# Side-chain changes in a nanobody against a PqqD family chaperone

The target was a lasso peptide biosynthesis PqqD family chaperone from Pseudonocardiaceae.

Target sequence: MTLRLAEHVSLTSTADGAVLLDERTSRFWQLNPTGYTVLRTLLDGGDHDQVVGLLQTSSDVDPSQISADIADVVDQLCAAQLVVRR

Starting nanobody: EVQLVESGGGLVQPGGSLRLSCAASGFTSSSPYMAWFRQAPGKEREGVSGILTGDGSTYYADSVKGRFTISSDNAKNTVYLQMNSLRPEDTAVYYCARGEAEPISGYLYHVEWYWGKGTLVTVSS

This is the structural model for those sequences.
Amino acid sequence: MTLRLAEHVSLTSTADGAVLLDERTSRFWQLNPTGYTVLRTLLDGGDHDQVVGLLQTSSDVDPSQISADIADVVDQLCAAQLVVRR
Amino acid sequence: EVQLVESGGGLVQPGGSLRLSCAASGFTSSSPYMAWFRQAPGKEREGVSGILTGDGSTYYADSVKGRFTISSDNAKNTVYLQMNSLRPEDTAVYYCARGEAEPISGYLYHVEWYWGKGTLVTVSS
């Protein structure tokens, strides 16, 4: 899976995670630190399994639940037109 | 009851200064973001400046960079916009806006804007 930010979207790191701004609609989205790690890793060319591995080393959560959560976050970002899948 | 009350608008000569205030009340959770928008006659509403209240990060539209400064007093739930070196093209109704983060998942939130009624700023000689 390869992700890119949508053309009019900016991503800004913050102390509490990250903010995405859609400059066309003036809508804001916020990610917590874990969500930012997911997005940053995928934008940098990582794959789903790499993200699961990263989150699993910092959490007791079952890998299948982590995998489902990642897919849900990506689906939500795509539905909001914040990212584009390849 | 959610309220955003802007004040400080008025008539000022070019090159002058004004300070806008926005007091926020009635919100049930911490806001991650406060912002100023403006709408000039015949134009679409545009973002002017914003501040993330959690870490103090700010942004400015290019047209106001170096002239406008946003700040906040979190104890009073109030944000300010200091406007210096005002120009006729800054004439607009200025709106305070408060962003409320609403969870979509355990990782992602969308921000809904709540708008004030606006305060008119007129820059004219």

The site spanned target strands around Thr12 and Phe28–Leu31, adjoining loops, and helices bearing Asp69, Val73 and Gln76. The nanobody's CDR3 paired its backbone with target Phe28, Gln30 and Asn32, while CDR2 reached target Thr14 and Ala15.

Nothing here was made or measured; all structures and binding effects are predictions. Numbering is sequential along each chain, not an antibody scheme. Every change was in the nanobody, and each mutant was built on and compared with the reference, the best design so far.

## Ser105Ile

The Ser105Ile mutant was predicted to bind less well. Ser105 in CDR3 had only grazed target Asp72 and Val73, and the mutant gave no reliable pose. A branched, greasy side chain may suit this partly charged edge poorly.

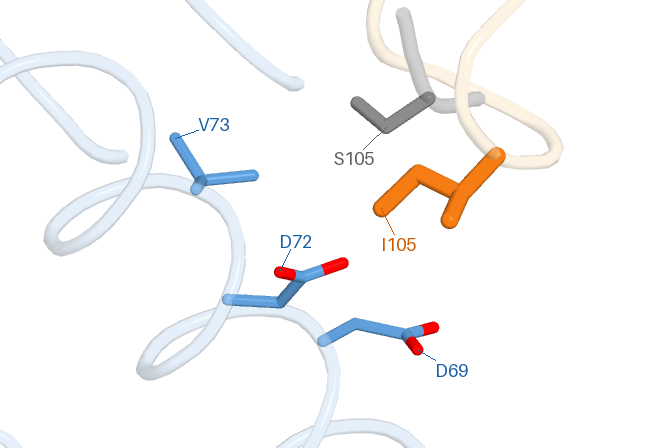
Ser105Ile near target Asp69, Asp72 and Val73, with the old side chain gray, the new one orange and target residues blue. Throughout, dashed lines are the polar contacts of just the one model drawn; a bond that most other predictions lack is treated as absent in the text.

## Tyr59Ile

Modelling of Tyr59Ile indicated improved binding. Tyr59 in CDR2 had merely brushed target Phe28, whereas isoleucine packed against target Ser10, Leu11, Thr12, Val19, Leu20, Leu21 and Phe28. A compact aliphatic group probably fitted this largely hydrophobic strand surface better than a long phenol. Neighboring Ala61 and Asp62 also reached target Glu23. This mutant became the reference.

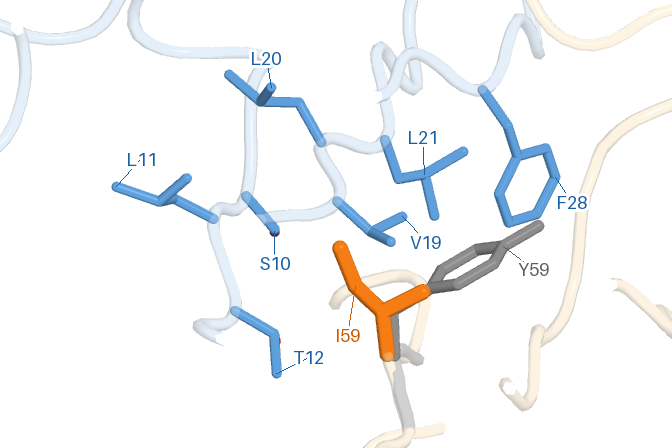
Tyr59Ile beside target Thr12, Val19, Leu21 and Phe28, with the old binder laid onto the new pose.

## Tyr33Val + Asp55Ser + Ile59Tyr + Val111Pro

Predicted affinity fell sharply with these changes, and no dependable pose emerged. Tyr33 had hydrogen-bonded to target Gln30, and Asp55 to the backbone of target Ala15. Besides giving up Ile59, the mutant put proline where Val111 had paired with target Phe28. Proline lacks a backbone NH and could disrupt that pairing, though no single cause was isolated.

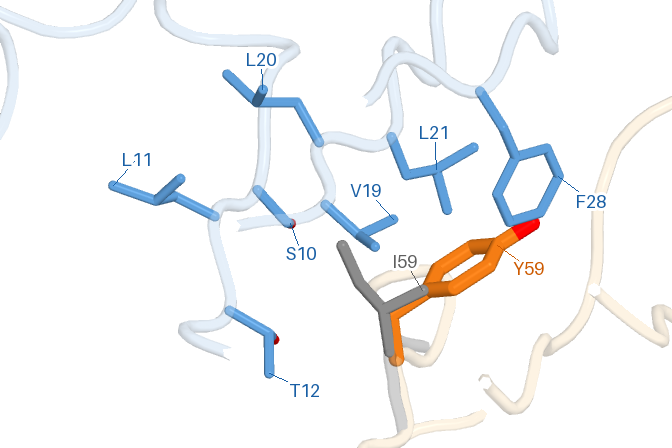
Ile59Tyr near target Thr12, Val19 and Leu21, with the mutant laid onto the earlier design's pose.

## Ala35Ser + Leu108Phe

This mutant was expected to bind far more weakly and could not be placed with confidence. Ala35 in CDR1 had scarcely reached target Phe28, but Leu108 in CDR3 had nestled against target Trp29, Leu31 and Gln76. A rigid ring may have crowded that pocket, although the serine could also have contributed.

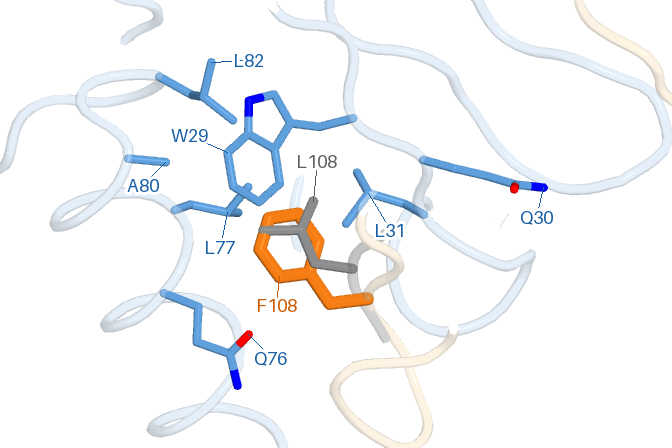
Leu108Phe among target Trp29, Leu31, Gln76 and Leu77.

## Thr58Leu

For Thr58Leu, the model gave impaired binding. Position 58 in CDR2 lost its backbone hydrogen bond to target Thr12, and adjacent Ile59 lost target Ser10, Leu20 and Leu21. The larger side chain may have nudged Ile59 out of its seat.

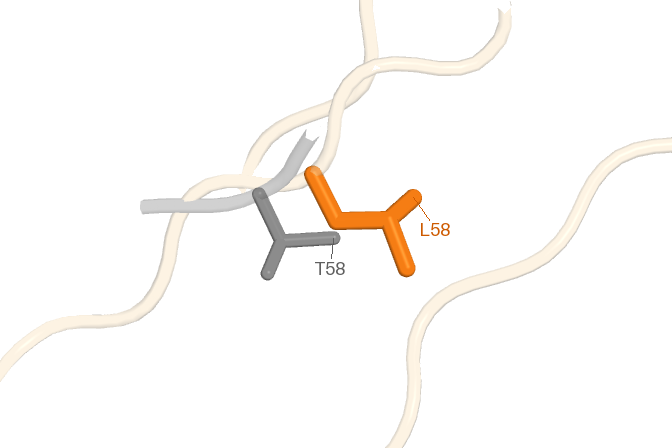
Thr58Leu, with no target residue close enough to be drawn.

## Trp113Asp

Computed affinity dropped steeply with Trp113Asp, leaving no trustworthy pose. Trp113, at the end of CDR3, had lain against target Phe28. A small, charged carboxylate presumably could not replace the indole's broad nonpolar face.

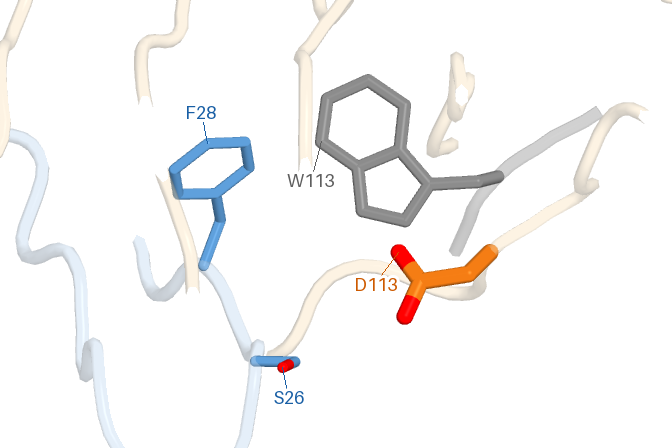
Trp113Asp near target Ser26 and Phe28.

## Tyr33Asn + Leu108Thr

Binding of this mutant was predicted to be much poorer, and its placement was uncertain. Tyr33 in CDR1 had packed on target Val19 and Gln30, and Leu108 on target Trp29 and Leu31. Both replacements were shorter and more polar, so either may have left hydrophobic surface uncovered.

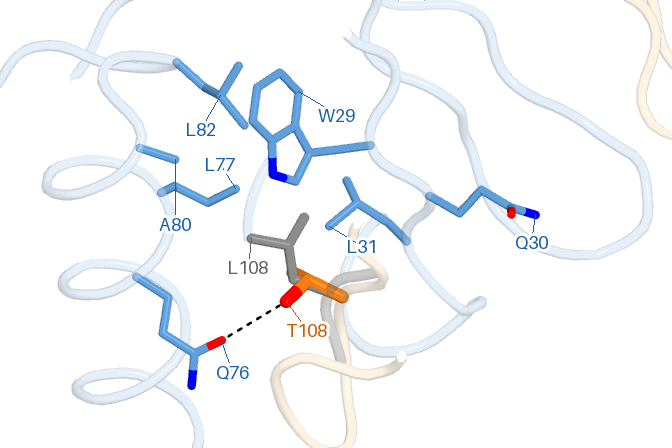
Leu108Thr among target Trp29, Leu31 and Gln76.

## Asp55Ser + Ile59Tyr + Ile104Gly + Leu108Asp

The model returned greatly impaired binding for this set, without a credible pose. It removed Asp55 from target Ala15, Ile59 from the strand surface and Ile104 from target Trp29. It also put a charge in Leu108's pocket, where burial would probably be costly. These effects could not be separated.

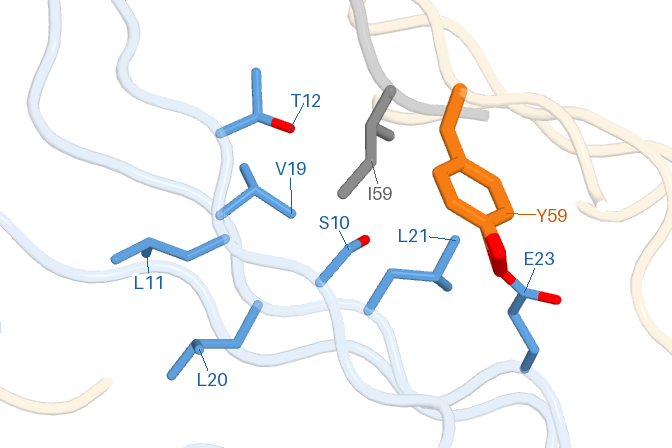
Ile59Tyr near target Thr12, Val19, Leu21 and Glu23.

## Leu52Val + Thr58Ala

Predicted affinity rose with this CDR2 pair. Val52 touched target Thr14 and Val19 more lightly than leucine had, Ala58 gave up the backbone bond to target Thr12, and Ala35 gained packing on target Phe28. These contacts did not readily explain the gain. Since leucine and alanine both lost the Thr12 bond, bulk at position 58 may have mattered more than that bond. Both changes entered the reference.

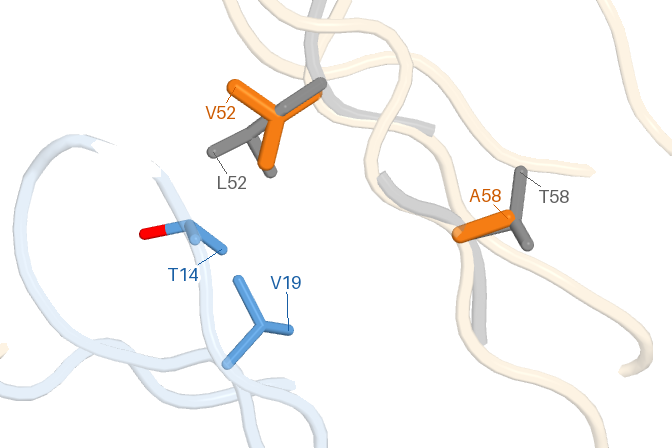
Leu52Val + Thr58Ala, with target Thr14 and Val19.

## Tyr33Val + Ala101Leu + Tyr109Trp + Val111Ala

This mutant was computed to bind better. Val33 traded tyrosine's hydrogen bond with target Gln30 for packing on target Phe28, while Leu101 packed on Gln30, which alanine had hardly reached. Trp109 kept the backbone pairing with target Gln30 and extended to target Asn32, and Ala111 stayed paired with target Phe28.

Ala35, Phe37 and Ile59 lost target Phe28, while framework Phe37 and Glu46 gained packing on target Ser26 and Glu23, respectively. Fuller coverage around target Gln30 may have helped, but no change could be credited alone. All were carried into the reference.

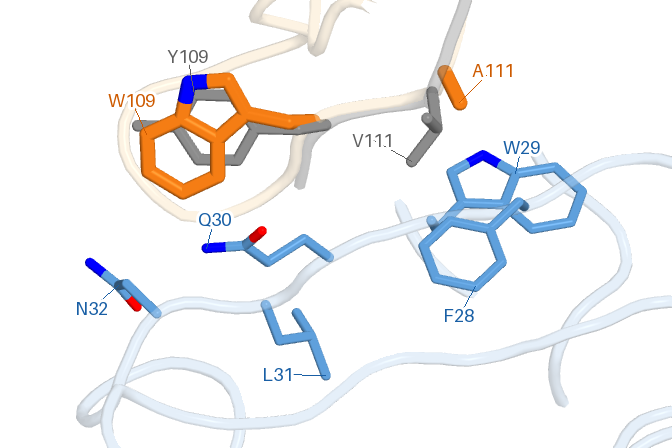
Tyr109Trp + Val111Ala along target Phe28, Trp29, Gln30 and Asn32.

## Tyr107Phe + Leu108Asn

Modelling pointed to far weaker binding for this pair and found no reliable pose. Tyr107 had packed against target Asn32, Thr34 and Val73 and hydrogen-bonded to target Asp69. Phenylalanine lacked the hydroxyl for that bond, and asparagine brought a polar amide into Leu108's pocket. Either could have been responsible.

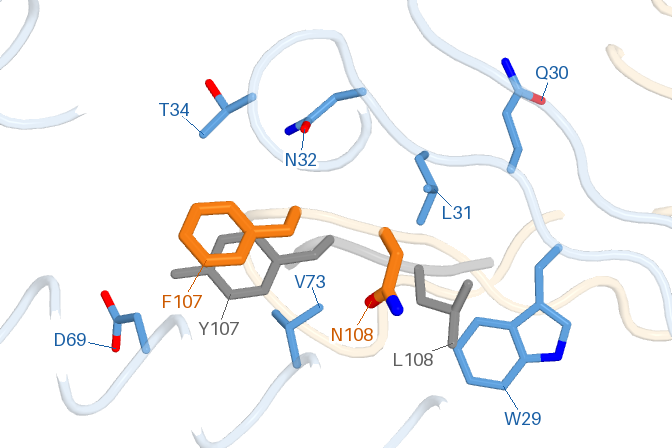
Tyr107Phe + Leu108Asn near target Trp29, Leu31, Asn32 and Asp69.

## Gly50Lys + Ser105Ala + Tyr107Phe + Leu108Phe

Expected affinity was much lower here, with no convincing pose. The hydroxyls through which Ser105 and Tyr107 had bonded to target Gln76 and Asp69 were gone. Position 108 grew bulkier, and a long, charged lysine replaced Gly50 near target Phe28. Lost bonds and crowding were both plausible causes.

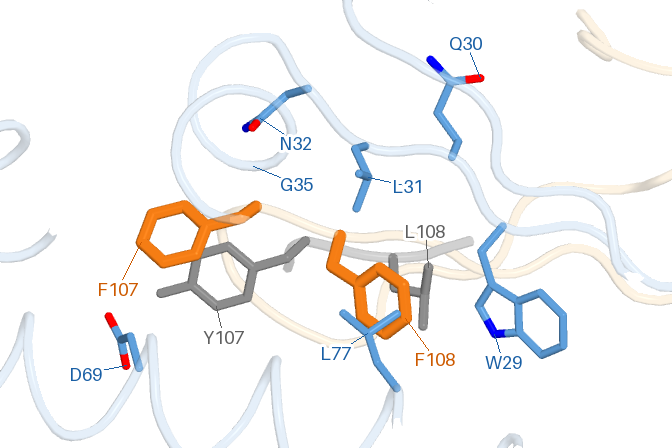
Tyr107Phe + Leu108Phe near target Trp29, Leu31, Asp69 and Leu77.

## Leu101Thr

The Leu101Thr mutant was predicted to be severely impaired. Threonine only skimmed target Gln30, where leucine had packed. Ala111 lost its packing on target Phe28, and Glu46 and Ser63 lost contacts with target Glu23, although Ile59 regained Phe28. Leucine's reach seemed important once Tyr33 no longer covered target Gln30.

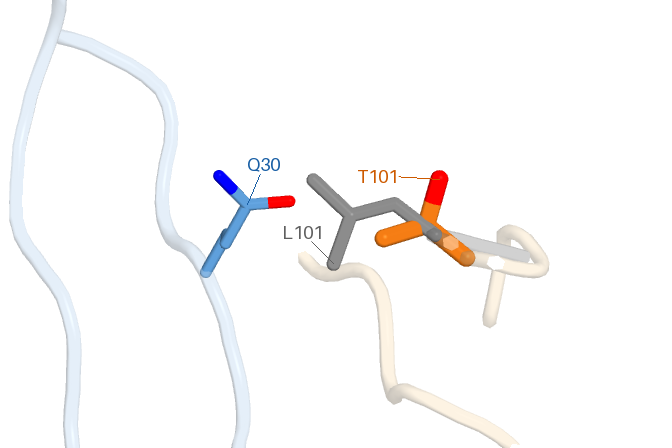
Leu101Thr beside target Gln30.

## Ser57Met + Ile59Met + Ser105Asp + Tyr107Phe

For this combination, modelled binding was far worse and the pose unresolved. Flexible methionines replaced Ser57, which had rested on target Thr14, and the well-packed Ile59. Aspartate at 105 risked repulsion from target Asp69 and Asp72, and Phe107 could not hydrogen-bond to that Asp69. Any of these may have contributed.

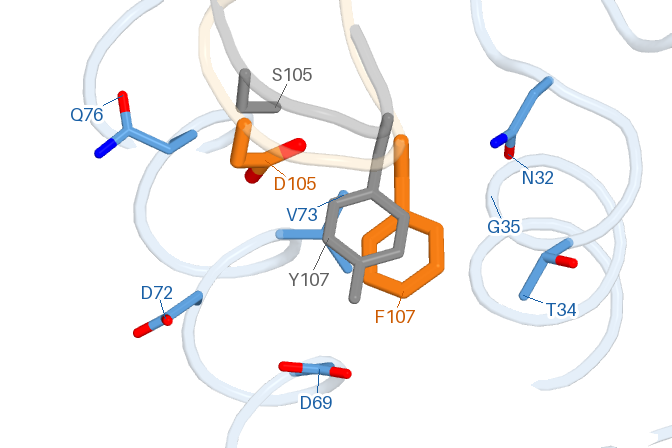
Tyr107Phe + Ser105Asp near target Asp69, Asp72, Val73 and Gln76.

## Ala58Tyr + Leu108Ser

Predicted affinity worsened greatly with this pair. Tyr58 touched target Thr12 as faintly as alanine had. Ser108 kept target Trp29 but lost Leu31 and Gln76, and neighboring Trp109 stopped packing on target Gln30. An underfilled pocket was a likely cause, though bulk at position 58 may have added to it.

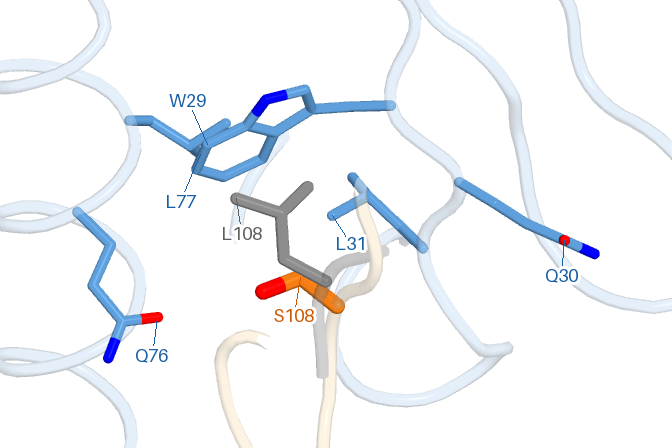
Leu108Ser among target Trp29, Leu31 and Gln76.

## Ile59Tyr + Ala111Glu

This mutant was expected to bind less well, and its pose shifted. Glu111 formed a salt bridge with target Arg27 and stayed paired with target Phe28. Tyr59 kept target Leu21 but left the rest of isoleucine's patch for target Glu23 and Ser26. The new polar contacts apparently did not repay the lost packing, consistent with the earlier preference for Ile59.

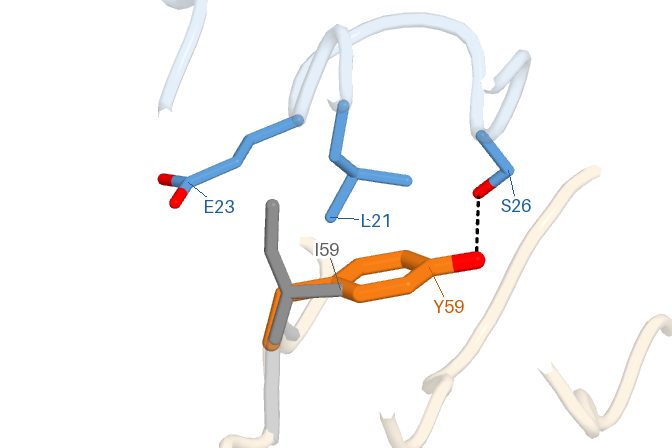
Ile59Tyr near target Leu21, Glu23 and Ser26, with the old binder laid onto the new pose.

## The final design

The best design carried Tyr33Val + Leu52Val + Thr58Ala + Tyr59Ile + Ala101Leu + Tyr109Trp + Val111Ala. It was predicted to bind far better than the starting nanobody, with a confidently modelled interface.

Final sequence: EVQLVESGGGLVQPGGSLRLSCAASGFTSSSPVMAWFRQAPGKEREGVSGIVTGDGSAIYADSVKGRFTISSDNAKNTVYLQMNSLRPEDTAVYYCARGELEPISGYLWHAEWYWGKGTLVTVSS

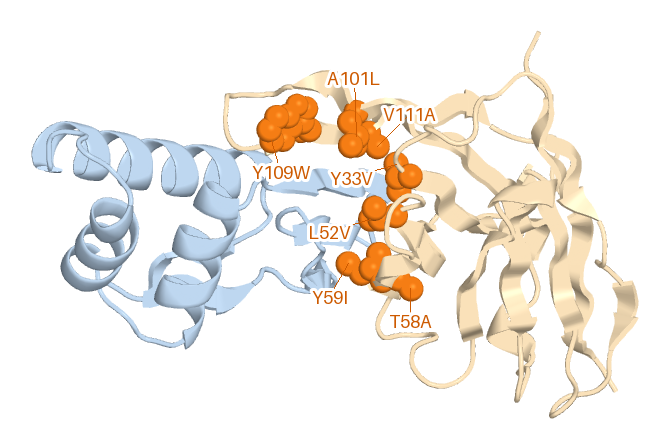
The final complex, with the target pale blue, the binder pale orange and side chains that differ from the start as orange spheres.

## What this target wants from a binder

The predictions favored a CDR3 whose backbone paired with target Phe28, Gln30 and Asn32 through binder positions 111, 109 and 107. Single changes supported a compact, branched hydrophobe at 59 for the patch around target Val19 and Leu21, leucine's reach at 101 for target Gln30, and tryptophan at 113 for target Phe28.

Evidence from combined changes also favored Leu108 against target Trp29 and Leu31, Tyr107 with its hydroxyl on target Asp69, and a large aromatic at 109 alongside smaller side chains at 33, 52 and 111.

The predictions argued against bulk at 58, tyrosine at 59, isoleucine in place of Ser105 and aspartate at 113. Less directly, they disfavored proline at 111 and polar or aromatic replacements for Leu108.